The starting design is a 63-residue minibinder, a leading loop followed by three helices, set against a largely helical DUF3144 domain-containing protein.

Target sequence: MTTPTITNEVFRQMAADHIDLTNSHAHKSSIGEAGGALLQAATRYTAFSCAAQSADKTQFLAARKLNVDQLTAQFRELLLSHYDDFGDNYETYLK

Starting binder sequence: QAPYPQDKKAEERRTKKVAERLVAIYRDEFGMSDAEIEASIESQAPFMSPLLAEKMKEALRAQ

The predicted pose of the binder on its target:
Amino acid sequence: MTTPTITNEVFRQMAADHIDLTNSHAHKSSIGEAGGALLQAATRYTAFSCAAQSADKTQFLAARKLNVDQLTAQFRELLLSHYDDFGDNYETYLK
Amino acid sequence: QAPYPQDKKAEERRTKKVAERLVAIYRDEFGMSDAEIEASIESQAPFMSPLLAEKMKEALRAQ
């Protein structure tokens, strides 16, 4: 049974909470280091999510290429979109 | 501090473009049929925002 979908407002708040935590880490270290740690955490949790959704190890391993290709495409397109947003609004966002 | 976008209409426009590009990638680069793409959106929904999932379904239907 597929799980119910949360609202977009709840999803946005969850994402904002992660960014808030990352910003707090950046104050103690650097933007680059905090961003790197976030990416490490995101990729590890995503792999866990794929495993948790699989019925067993065999299905998990068989889905590797499909899952990784699709998630990589999603990541790439989202990153490009955010990159463009920062480019379009550079002075506003970065002083 | 990394700002989070405040303009919901701008977010929708950018998400629509992402959705259109992803459907095109699935079709043209991964060689997926429309039925396969629709099934993939359903299985991948936990990994994407509800808005992105909605826009991908809309992009698939528009073609």

All structures and binding effects described here come from computation, not measurement.

In the binder's leading loop, Tyr4 rests against target Arg12 and Ile19. Helix 1 forms salt bridges through Glu11 and Arg14, then lays Val18, Leu22, Ile25 and Phe30 along the target helix bearing Asp69 to Glu77. Helix 2 places Phe47 among target Ser49, Cys50, Gln53 and Leu71, while Pro50 in helix 3 meets target Ile6, Asn8 and Phe11. Each variant is built from, and compared with, the best binder so far, called the reference.

Carrying p.Arg14Asn, p.Gln44Leu and p.Met48Leu, the binder is predicted to bind worse than the starting design. Asn14 gives up the salt bridges to target Asp85 and Asp88, and Leu44 cannot keep glutamine's hydrogen bonds to target Gln70 and Gln74. Position 48 stays marginal. The lost polar contacts are a plausible cost, and the start remains the reference.

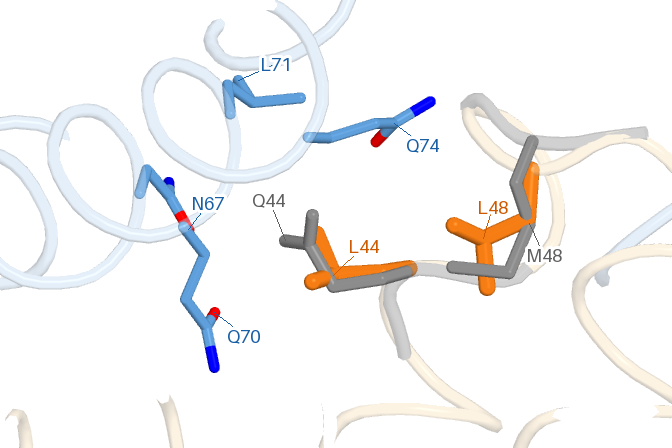
Mutations p.Gln44Leu and p.Met48Leu near target Gln70 and Gln74, with old side chains gray, new ones orange and target residues blue. Here and below, any dashes link polar atoms that lie close in one sampled model; the text follows the consensus of the predictions, so the two can differ.

For p.Ala2Val, p.Tyr4Trp and p.Gln44Met, the computed effect on binding is favorable. Val2 trades a backbone hydrogen bond to target Asn23 for contact with target Ile19, and the broader Trp4 ring adds target Ala15. Met44 drops glutamine's hydrogen bonds but reaches target Leu71. Added nonpolar contact may outweigh the polar losses, and all three mutations enter the reference.

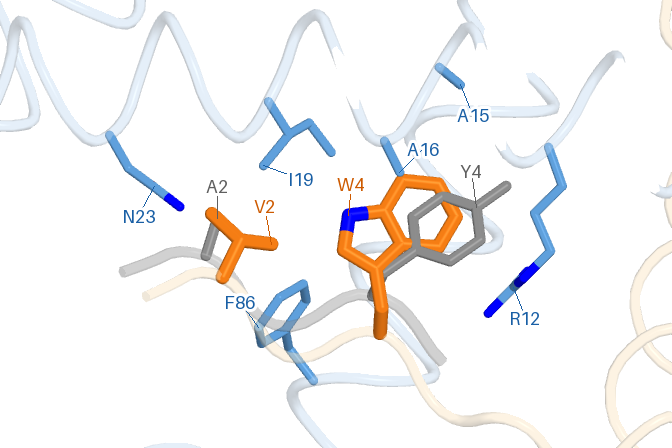
Mutations p.Tyr4Trp and p.Ala2Val with target Arg12, Ala15, Ile19 and Asn23.

With p.Tyr26His, p.Ser40Tyr and p.Pro50Tyr, the complex is expected to form far less readily. His26 still meets target Gln70, but Tyr40 loses serine's hydrogen bond to it. Tyr50 only grazes the target segment where proline nestled, and leaves target Phe11. Proline's compact ring, well suited to starting a helix, is probably hard to replace.

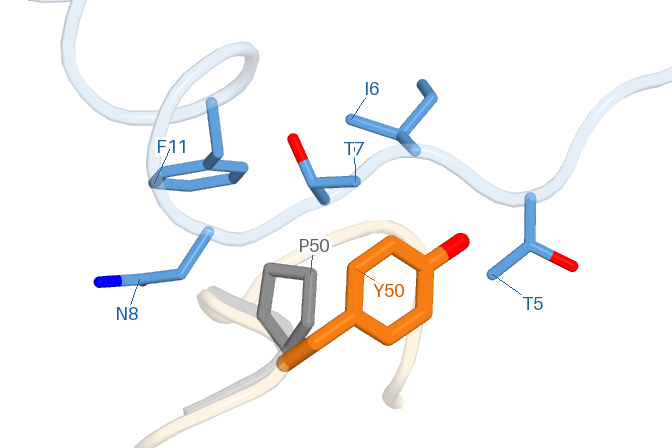
Mutation p.Pro50Tyr with target Ile6, Asn8 and Phe11.

Next come p.Trp4Tyr, p.Ala53Leu and p.Leu60Phe, which enhance modelled binding. Tyr4 touches the same target residues as tryptophan did. In helix 3, Leu53 just brushes target Pro4, and position 60 has no lasting contact before or after. These local changes explain little, although elsewhere binder Arg14 regains its salt bridge to target Asp88. This variant becomes the reference.

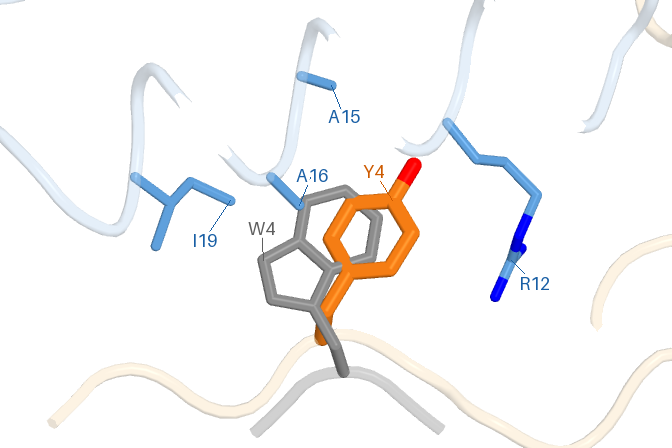
Mutation p.Trp4Tyr with target Arg12, Ala15 and Ile19.

According to the prediction, p.Tyr4Trp, p.Met32Leu and p.Met48Tyr make the binder worse at holding the target. Here Trp4 keeps target Ile19 but loses Arg12 and Ala15. Leu32 remains peripheral, while Tyr48 presses on target Gln74 and neighbouring binder Phe47 loses target Thr46. Since Trp4 was part of an earlier gain, its fit may depend on the accompanying mutations.

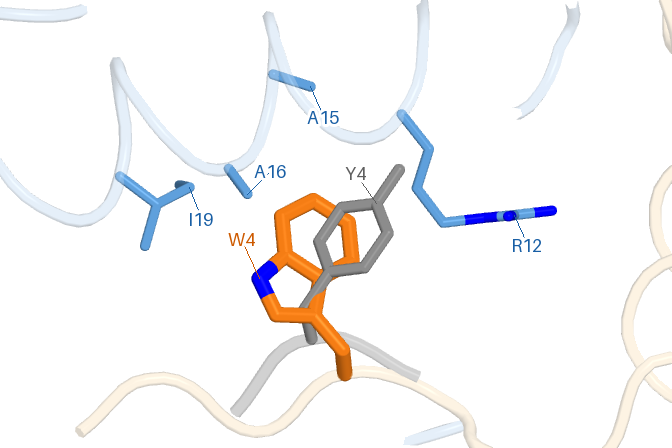
Mutation p.Tyr4Trp with target Arg12, Ala15 and Ile19.

Carrying p.Glu42Met, p.Phe47Tyr and p.Pro50Asp, the binder is predicted to bind far worse than the reference. Met42 loses a hydrogen bond to the backbone of target Thr2. Tyr47 hydrogen-bonds to target Ser49 but leaves Thr46 and Gln53. Asp50 retains little of proline's packing, and binder Leu51 loses its backbone hydrogen bond to target Asn8. A charge probably suits proline's partly nonpolar site poorly.

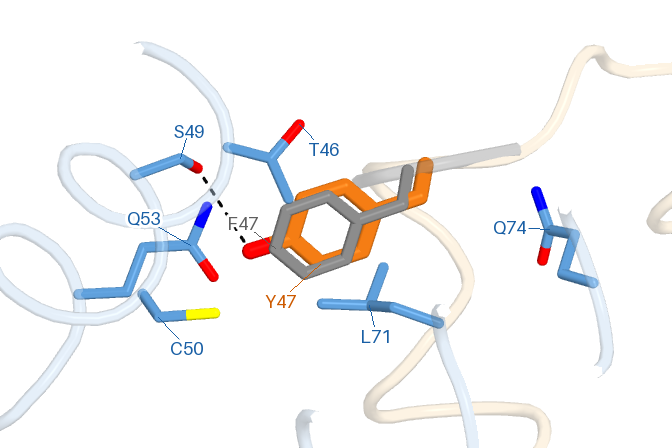
Mutation p.Phe47Tyr with target Thr46, Ser49, Gln53 and Leu71.

The computed effect of p.Pro3Arg and p.Tyr4Trp on binding is favorable. Arg3 abandons proline's contacts with target Phe86 and Tyr93, yet Trp4 now reaches target His82 as well as Arg12, Ala15 and Ile19. Removing proline may free the loop to seat the larger ring, though neither mutation is tested alone. Both join the reference.

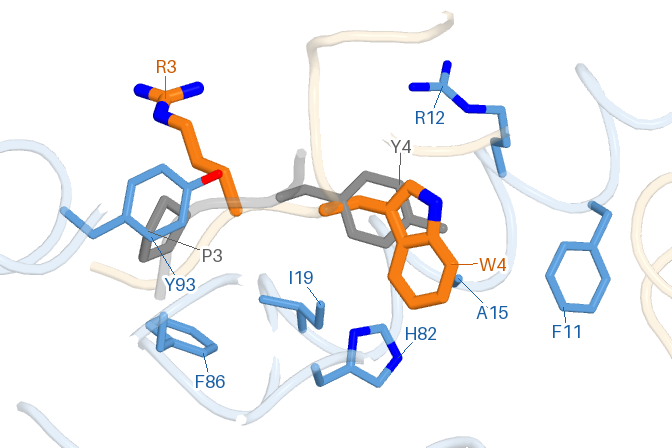
Mutations p.Tyr4Trp and p.Pro3Arg with target Arg12, Ile19, His82 and Phe86.

With p.Val2Met and p.Phe30Pro, the complex is expected to form less readily. Met2 keeps valine's contacts and adds target Phe86, but Pro30 loses the ring's hold on target Asp69 and Gln70. Lacking a backbone amide hydrogen, proline may also disturb the end of helix 1.

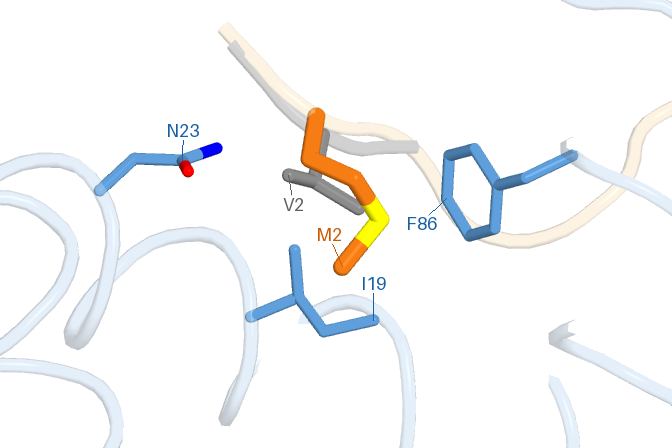
Mutation p.Val2Met with target Ile19, Asn23 and Phe86.

Next come p.Phe47Met and p.Met48Gln, which diminish modelled binding. Of phenylalanine's partners, Met47 keeps only target Ser49 and Cys50. Gln48 gains a hydrogen bond to target Gln74, apparently too little to offset losing a broad ring that spans two target helices.

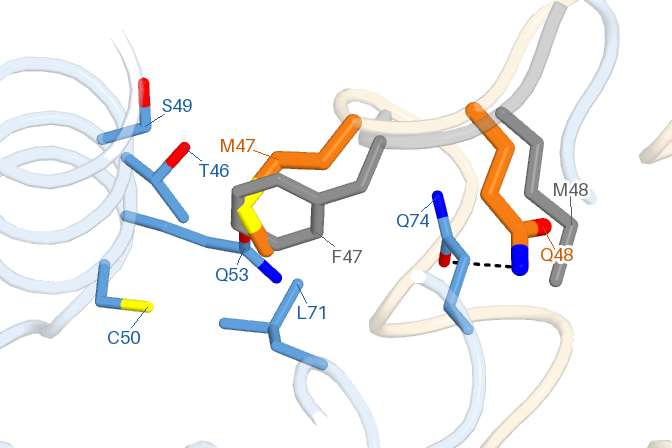
Mutations p.Phe47Met and p.Met48Gln with target Ser49, Cys50 and Gln74.

According to the prediction, p.Arg21His, p.Phe47Leu and p.Leu52Ile weaken the binder's hold. His21 adds a hydrogen bond to target Glu77, and Ile52 finds target Leu78. Leu47, however, retains only target Gln53 and Leu71. Like methionine, leucine seems to fill just part of the site.

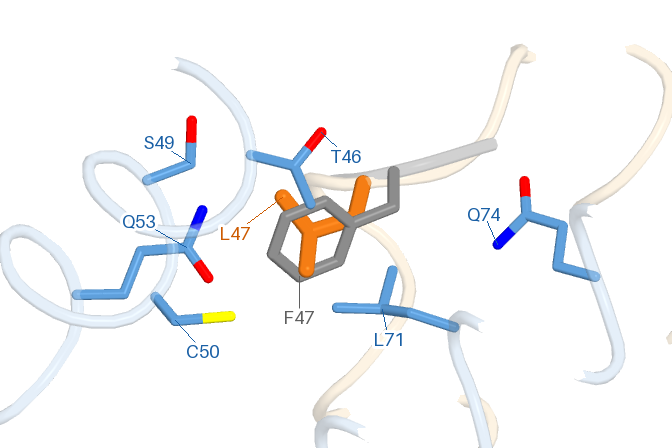
Mutation p.Phe47Leu with target Ser49, Cys50, Gln53 and Leu71.

Carrying p.Arg21Lys and p.Phe30Trp, the binder is predicted to bind about as well as the reference. Lys21 keeps a positive side chain against target Glu77, while Trp30 preserves contact with target Asp69 and Gln70 and adds Ala73. The conserved chemistry appears tolerated, but neither mutation is carried forward.

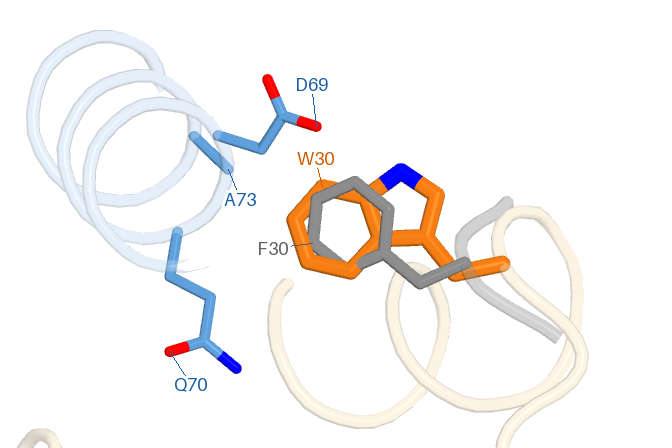
Mutation p.Phe30Trp with target Asp69, Gln70 and Ala73.

For p.Pro5Asn, p.Phe47Trp and p.Phe60His, the computed effect is unfavorable. Asn5 exchanges a backbone hydrogen bond to target Arg12 for a hydrogen bond to target Tyr93. Trp47 keeps most of phenylalanine's contacts, losing target Thr46 but hydrogen-bonding to Ser49. His60 lets go of target Met1, which Phe60 touches in the current reference. Any of these could carry the cost.

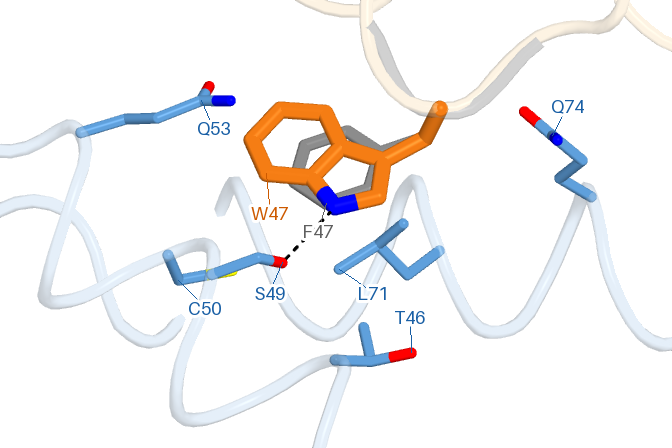
Mutation p.Phe47Trp with target Thr46, Ser49 and Leu71.

With p.Arg21Ser, p.Phe30Asp and p.Met48Gln, the complex is expected to form less readily. Ser21 still touches target Glu77, and Gln48 again hydrogen-bonds to target Gln74. Asp30 makes no lasting contact, plausibly because it is short and shares the negative charge of target Asp69, where the ring used to rest.

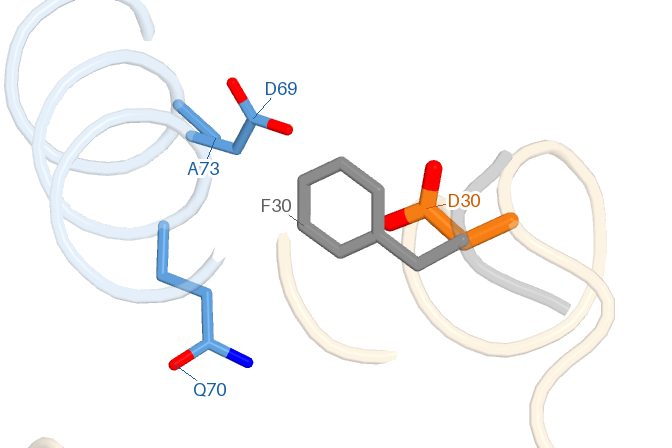
Mutation p.Phe30Asp with target Asp69, Gln70 and Ala73.

Next come p.Leu22His and p.Met48His, which greatly diminish modelled binding. His22 keeps target Ala73 and Gln74 but loses Glu77. His48 hydrogen-bonds to target Gln74, while binder Phe47 loses target Cys50. Burying polar rings here may be costly, though the contacts alone do not explain so large a drop.

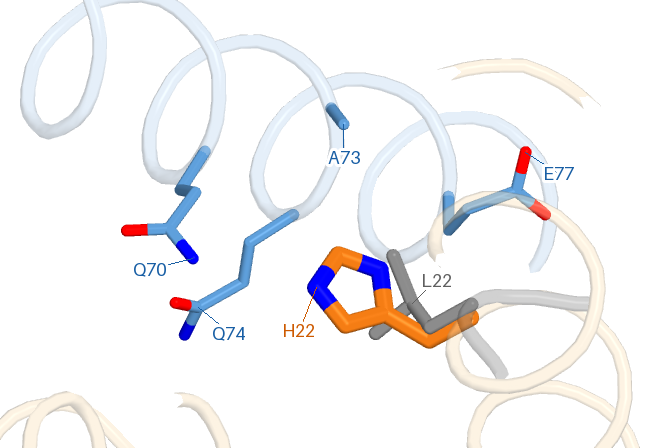
Mutation p.Leu22His with target Ala73, Gln74 and Glu77.

According to the prediction, p.Gln6Leu, p.Phe30Arg and p.Met32Leu leave the binder worse at holding the target. Positions 6 and 32 make little contact either way. Arg30 hydrogen-bonds to the backbone of target Asp69 but leaves Gln70, again suggesting that an aromatic face suits this spot.

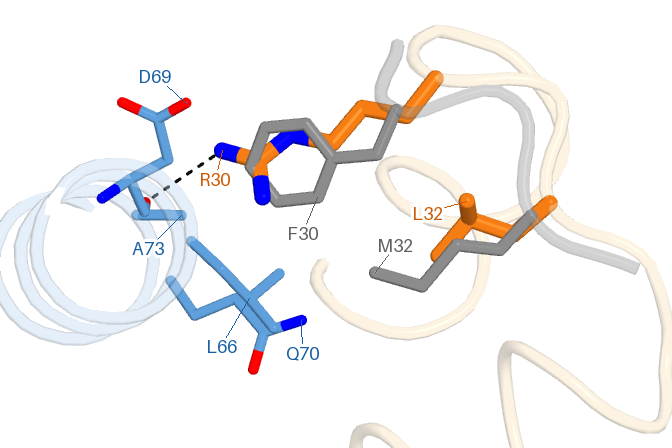
Mutations p.Phe30Arg and p.Met32Leu with target Leu66, Asp69 and Gln70.

Carrying p.Gln1Arg, p.Val18Glu and p.Phe60Tyr, the binder is predicted to bind worse than the reference. Arg1 loses a hydrogen bond to target Asn23, while Tyr60 keeps target Met1. Glu18 moves from target Glu77 to hydrogen-bond with Ser81, and binder Arg14 loses its bridge to target Asp88. Extra negative charge may be unwelcome along this acidic helix.

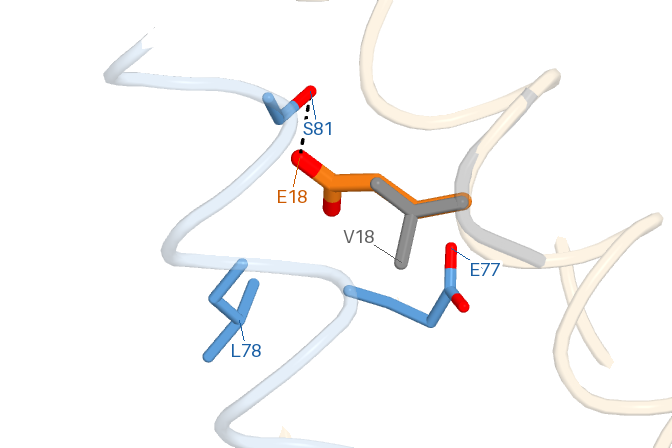
Mutation p.Val18Glu with target Glu77, Leu78 and Ser81.

The best design overall carries p.Ala2Val, p.Pro3Arg, p.Tyr4Trp, p.Gln44Met, p.Ala53Leu and p.Leu60Phe. It is predicted to bind far better than the start, and its interface is modelled with confidence.

Final binder sequence: QVRWPQDKKAEERRTKKVAERLVAIYRDEFGMSDAEIEASIESMAPFMSPLLLEKMKEAFRAQ

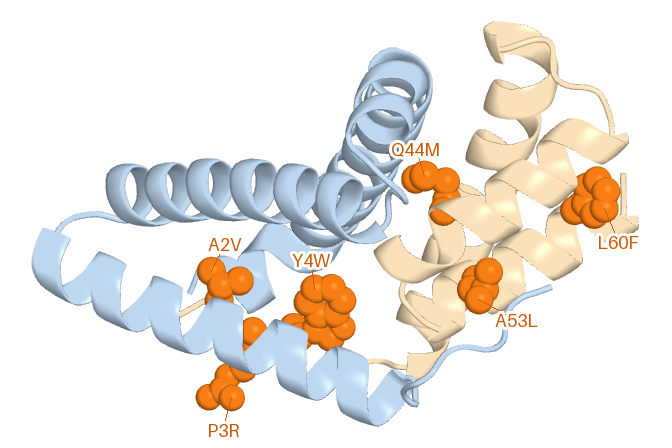
The final complex, with the target pale blue, the binder pale orange and side chains that differ from the start as orange spheres.

Against this target, the predictions favor broad nonpolar packing supported by salt bridges, although each preference is inferred from mutations made in groups. The binder's interface appears to rest on phenylalanine at 47 between two target helices, proline at 50 against target Ile6 and Phe11, leucine at 22 beside target Ala73, and phenylalanine or tryptophan at 30 over target Asp69 and Gln70. The favored designs also have an aromatic ring at 4, best as tryptophan alongside Val2 and Arg3, and methionine at 44 reaching target Leu71. Binder Glu11 pairs with target Arg12, and binder Arg14 with target Asp85 and Asp88.

The predictions disfavor replacing binder Pro50, removing the ring at 30 or 47, and placing histidine at 22 or an acid at 18. They also caution against trading packing for a new hydrogen bond, an exchange that repeatedly accompanies weaker computed binding.